# Sequence edits to a minibinder against a GIY-YIG domain-containing protein

The target was a GIY-YIG domain-containing protein from the Patescibacteria group, and the sequence used may represent only one of its domains. The site comprised a largely hydrophobic helical surface with adjoining strands and a loop.

Target sequence: MYFVYFLQSLKNNKVYIGSTEKLPEIRLKEHNEGTNKFTRNNRPLKLVYFEKYFCKQDSTAREKFYKSGFGKMIKKIIIQTINNNAQFQPKADRPMAEVRVLH

Starting binder, 91 residues in three helices: MKALKEAEEEIEKLAKEFGKEAVKEIKKSKNKKKLKKLRKELEDGAEAIYDFIKNTKGKFHDSSELDELFNLLPKALKKLLKLIEKKIKKQ

All structures were computed, as was every verdict on whether binding rose, fell or held steady; nothing was measured. Each trial edited the working design, the best sequence up to that point. Edited positions always belong to the binder.

Trial 1. G45S and L77W were combined. G45, in helix 2, grazed target F65, F70 and I74, while L77, in helix 3, rested on target F70. The substitutions were predicted to reduce affinity sharply. No reliable complex emerged. Both added bulk near target F70, so crowding was plausible, although neither was tested alone.

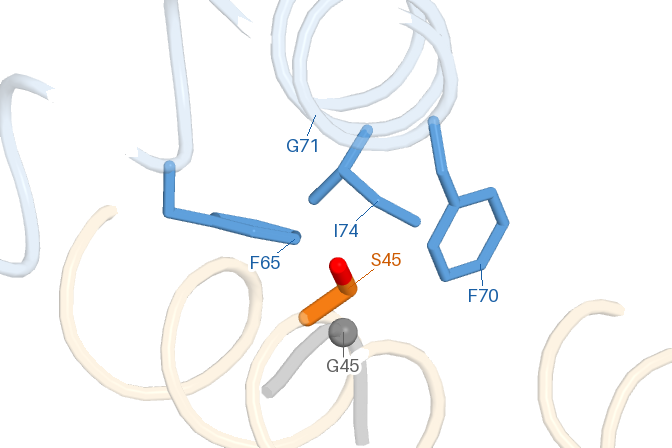
G45S beside target F65, F70, G71 and I74, with the old side chain gray, the new one orange and target residues blue. Here and below, any dashes link polar atoms that lie close in one sampled model; a bond that most other predictions lack is treated as absent in the text.

Trial 2. D44E lengthened a helix 2 residue lying against target F65, and L73G removed a helix 3 side chain touching target I77. Placed in the working design, they shifted predicted binding unfavorably. E44 still met target F65, but G73 had no lasting contact. Glycine may have cost both hydrophobic packing and helix stability.

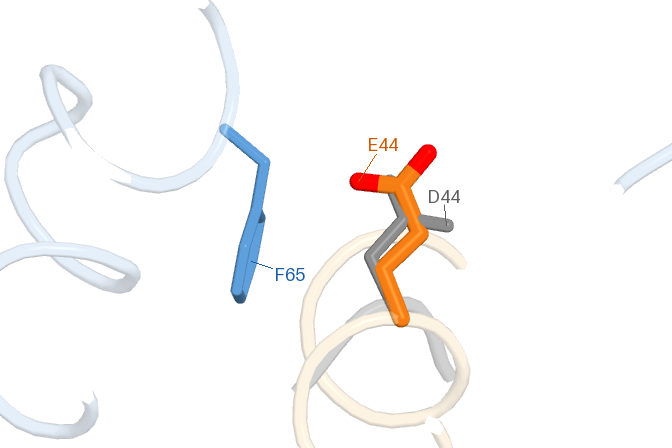
D44E with target F65.

Trial 3. F60N was paired with L77Y. Loop residue F60 had nestled against target T81, N85 and F88, and L77 against target F70. The pair probably impaired binding in the model. Neither replacement held a contact, the binder moved, and its N55 lost a hydrogen bond to target Y49. Lost nonpolar packing at either position could have been responsible.

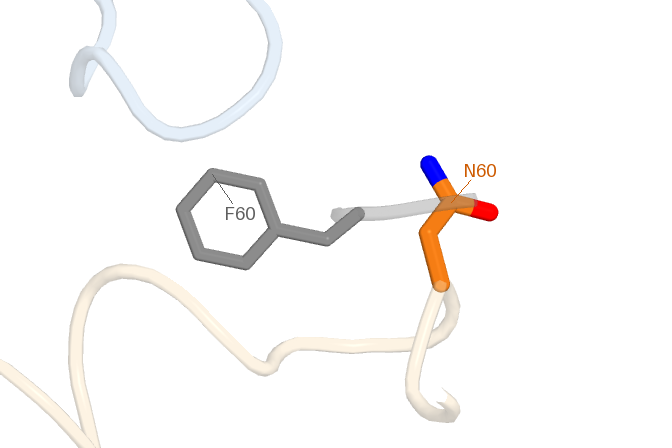
F60N, with no target residue near enough to draw.

Trial 4. A48E alone altered a helix 2 alanine tucked against target R62, F65 and Y66. The substitution greatly reduced predicted affinity. The binder could not be placed with confidence. Despite the nearby arginine, this snug, partly aromatic spot apparently could not accommodate a longer, charged side chain.

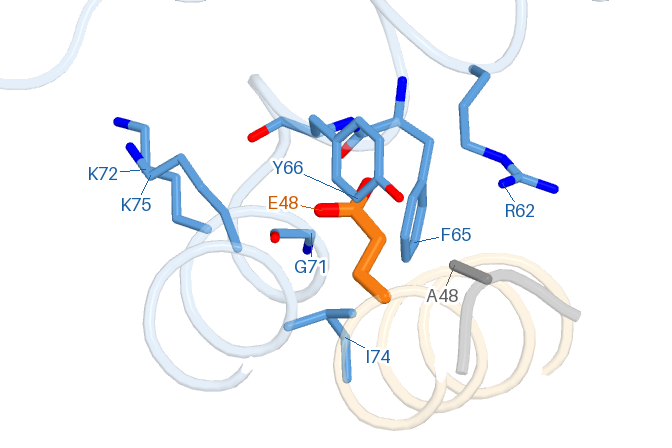
A48E among target residues including R62, F65 and Y66.

Trial 5. F52Y accompanied F60V. F52, in helix 2, sat among target Y49, I78, T81 and I82, and F60 contacted target T81, N85 and F88. Computed binding shifted strongly for the worse. No dependable pose was found. Burying a hydroxyl at 52, removing the ring at 60, or both may have undermined the fit.

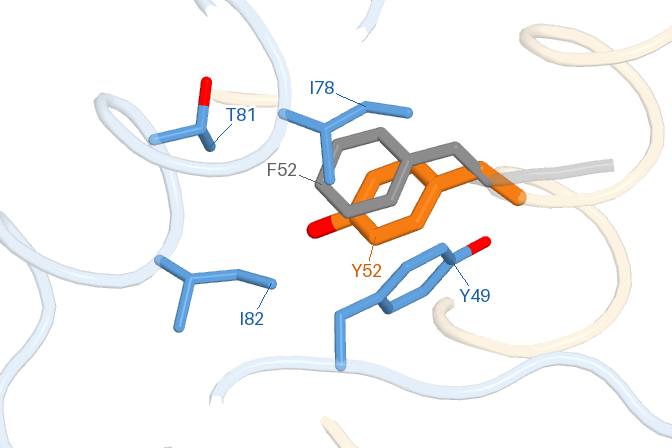
F52Y with target Y49, I78, T81 and I82.

Trial 6. E41D and I49V each shortened a helix 2 side chain. E41 had brushed target F65 and F70, and I49 had leaned on target I74. The edits were expected to impair binding. Both residues kept their partners, though the binder shifted. The contacts offered no clear explanation.

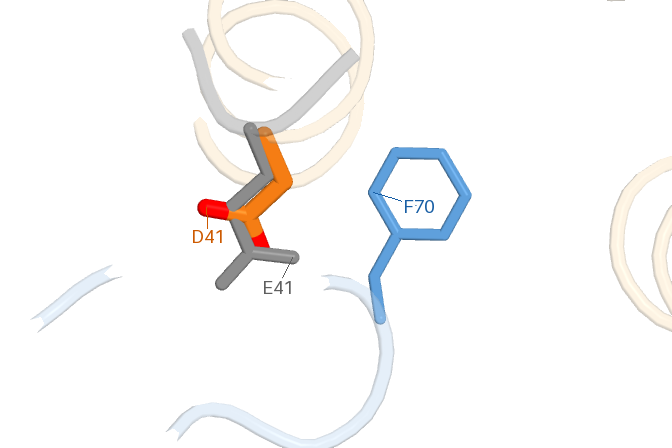
E41D with target F70.

Trial 7. A48V and F52R changed the alanine facing target R62, F65 and Y66 and the phenylalanine facing target Y49, I78, T81 and I82. Predicted affinity fell steeply. The model gave no trustworthy arrangement. Valine may have been too bulky, and arginine would have brought charge into a hydrophobic pocket.

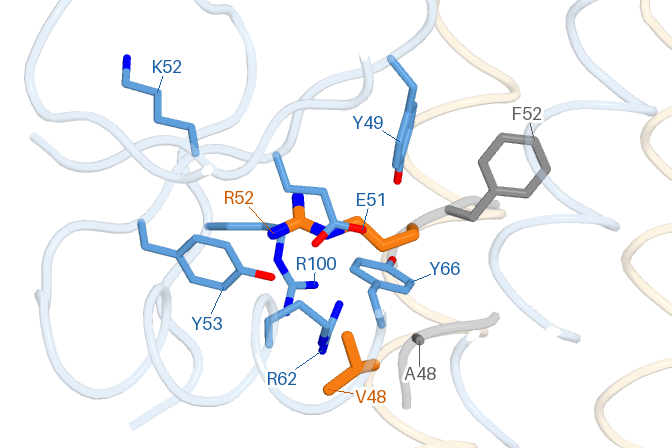
A48V and F52R near target residues including Y49, R62 and Y66.

Trial 8. K59E was made with L81R. Loop residue K59 touched target F88 and lay near the similarly charged target R94; L81, in helix 3, had no regular partner. Together they shifted predicted binding favorably, and both were carried forward. E59 just reached target K91, while R81 stayed uninvolved. The binder repositioned, with helix 1 exchanging contacts at target I77, Q80 and N84 for others at I74, T81 and F88. Relief of charge repulsion was a plausible, unisolated cause.

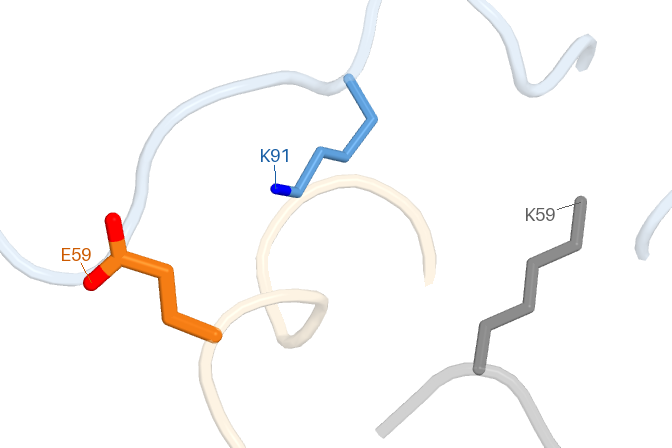
K59E with target K91.

Trial 9. I11F and L14F enlarged two helix 1 residues, of which I11 skimmed target F88 and L14 contacted target T81. The pair probably weakened modelled binding. F14 reached target I77 and Q80, but F11 found no stable partner, and binder E10 and F52 left target F88. The rings may have displaced the helix.

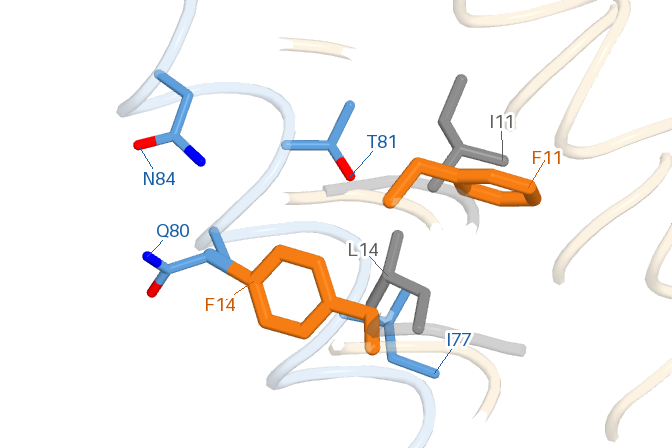
I11F and L14F with target I77, Q80, T81 and N84.

Trial 10. A22T, in helix 1, was combined with G45M. A22 lightly touched target F70, as G45 did target F65, F70 and I74. The substitutions markedly reduced predicted affinity. No credible complex resulted. As in trial 1, a side chain at 45 may have obstructed close approach, but the accompanying edit left this uncertain.

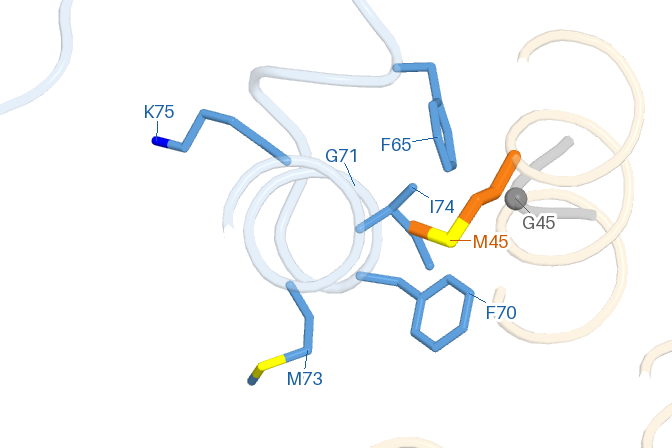
G45M near target residues including F65, F70 and I74.

Trial 11. E59R and F60V altered loop residues that by now only grazed target K91 and Q87, respectively. They moved computed binding in a strongly unfavorable direction. R59 settled on target F88, V60 brushed target N85, and binder N55 lost a backbone hydrogen bond to target K91. Restoring positive charge near basic target residues, or shrinking residue 60, may have unsettled the loop.

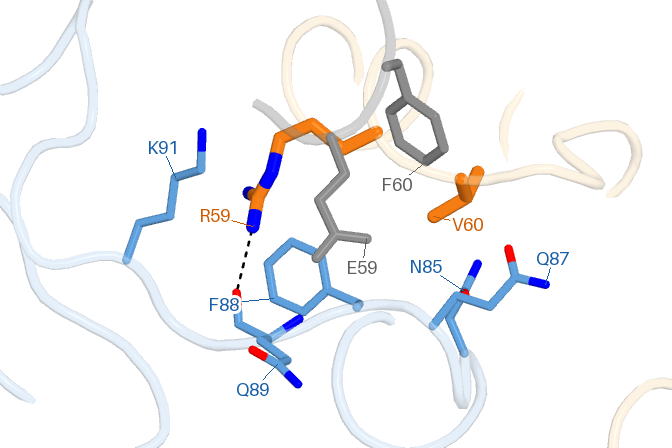
E59R and F60V with target N85, Q87, F88, Q89 and K91.

Trial 12. E47A and N55R both fell in helix 2. E47 lay at the edge of target R62 and R100; N55 hydrogen-bonded to the backbone of target F50 and K91 and touched target M96. Binding was predicted to be severely impaired. R55 kept the bond to target F50 and packed against it and Y49, but lost the other partners as the pose changed. Both edits made the binder more positive beside basic target residues, a possible liability.

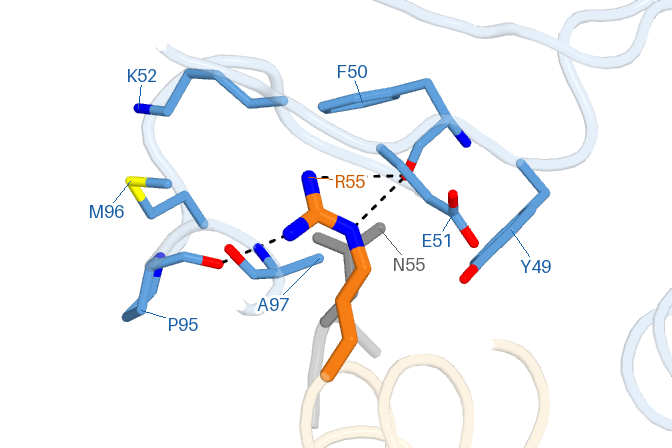
N55R with target residues including Y49, F50 and M96.

Trial 13. D51L and T56I made helix 2 more hydrophobic. D51 had formed a salt bridge with target R62 and touched M96, while T56 contacted target Y49, F88 and Q89. The substitutions reduced predicted affinity. L51 met target E51, A97 and V99, and I56 disengaged. Binder E47 took over the salt bridge, which apparently did not compensate for the disrupted packing.

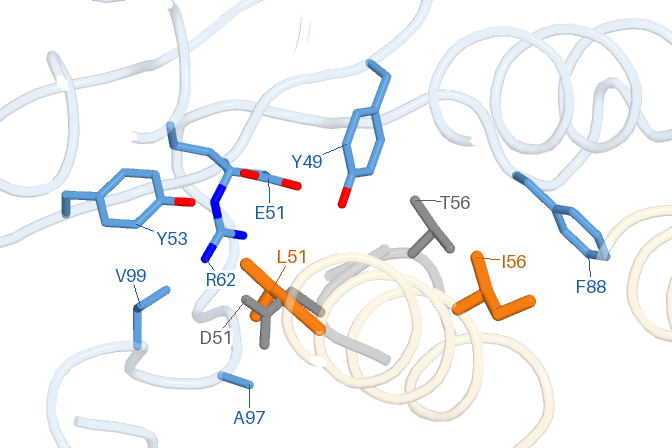
D51L and T56I with target residues including Y49, E51, R62 and F88.

Trial 14. A7K was paired with S63D. A7, in helix 1, scarcely reached target F88, and loop residue S63 had no consistent contact. Computed binding shifted favorably, and both edits joined the working design. K7 lay against target N84 and hydrogen-bonded to its backbone, while D63 remained free. The binder adjusted, and its E10 bonded to target Q80. Lysine's reach may have anchored helix 1, though a contribution from D63 could not be excluded.

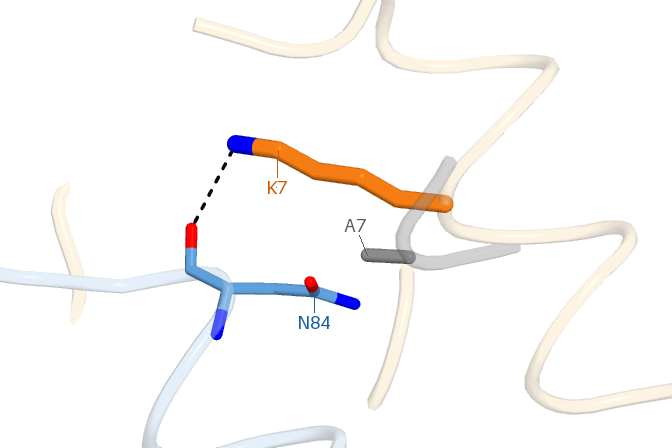
A7K with target N84.

Trial 15. L14F returned, now with E65R. L14 lay across target K76, I77 and Q80; E65, in helix 3, touched target T81 and hydrogen-bonded to target N84 and N85. The edits probably impaired binding severely, according to the model. F14 met target M73 and I77, R65 lost its partners, and binder K7 lost its bond to target N84. Extra bulk at 14 or the broken polar network could have accounted for this.

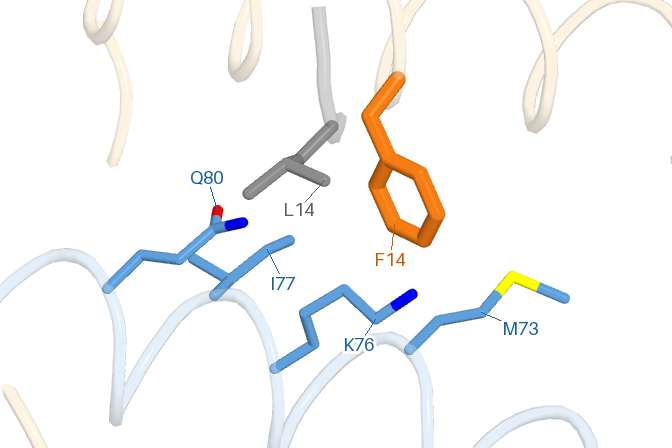
L14F with target M73, K76, I77 and Q80.

Trial 16. F52M alone replaced the ring seated among target Y49, I78, T81 and I82. The substitution caused a large drop in predicted affinity. The binder adopted a different pose, with M52 against target Q80, T81 and N84. Hydrophobicity alone seemed insufficient; the pocket apparently favored phenylalanine's rigid, flat shape.

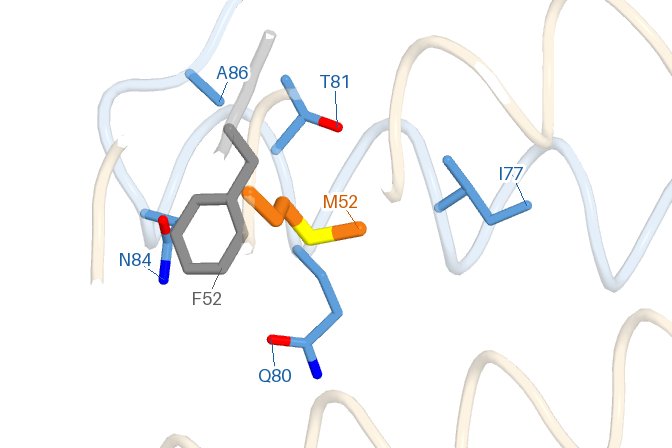
F52M with target I77, Q80, T81, N84 and A86.

Trial 17. E25Q neutralized a helix 1 residue resting on target F70. It shifted modelled binding favorably and was retained. Q25 kept the same partner, and elsewhere binder K54 no longer lay close to the positive target R100. A neutral amide may have suited the aromatic surface better, but the contacts did not establish why.

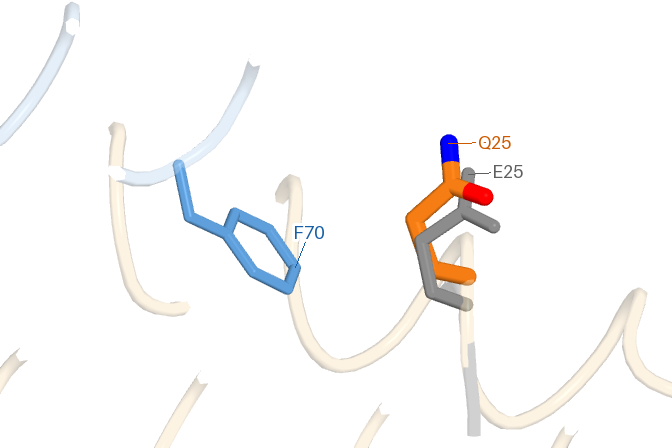
E25Q with target F70.

Trial 18. M1H changed the terminal residue, which had no steady partner, and E47S shortened a residue grazing target R62. The pair probably made little difference to predicted binding and was not adopted. H1 stayed uninvolved, while S47 hydrogen-bonded to target R62, perhaps merely replacing a weak electrostatic attraction.

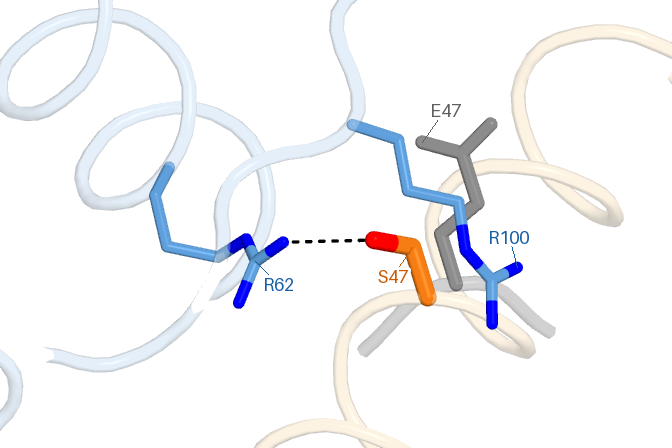
E47S with target R62 and R100.

The best design came from trial 17 and carried A7K, E25Q, K59E, S63D and L81R. Its interface was confidently modelled, and its predicted binding was far better than at the start.

Final sequence: MKALKEKEEEIEKLAKEFGKEAVKQIKKSKNKKKLKKLRKELEDGAEAIYDFIKNTKGEFHDDSELDELFNLLPKALKKLRKLIEKKIKKQ

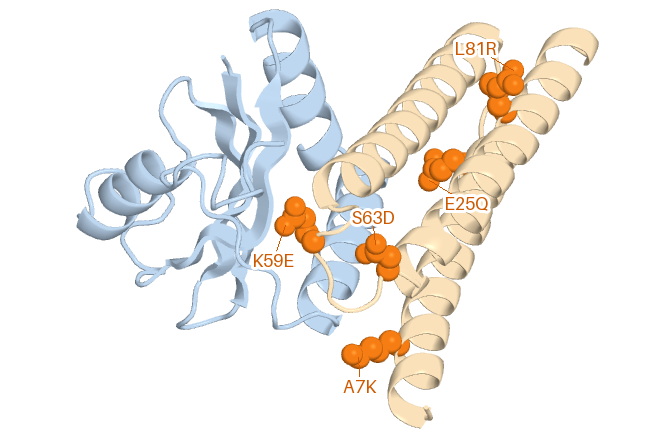
The final complex, with the target pale blue, the binder pale orange and side chains differing from the start as orange spheres.

The predictions favored an interface centered on helix 2, with phenylalanine at binder position 52 among target Y49, I78, T81 and I82, and a small alanine at 48 against target R62, F65 and Y66. These positions had the clearest single-edit evidence. Paired edits suggested keeping binder G45 small, L14 aliphatic and F60 aromatic, alongside hydrophobic cover for target F70, I74 and I77 from binder F18, L42, I49 and L69.

Around this core, the predictions favored neutral Q25 on target F70 and, less certainly, binder K7 and E65 at target N84, D51 opposite target R62, N55 near target Y49, and an acidic residue at 59. They argued against added bulk in tight spots, buried charge, any tested replacement of binder F52, and extra positive charge facing the target's basic C-terminal stretch.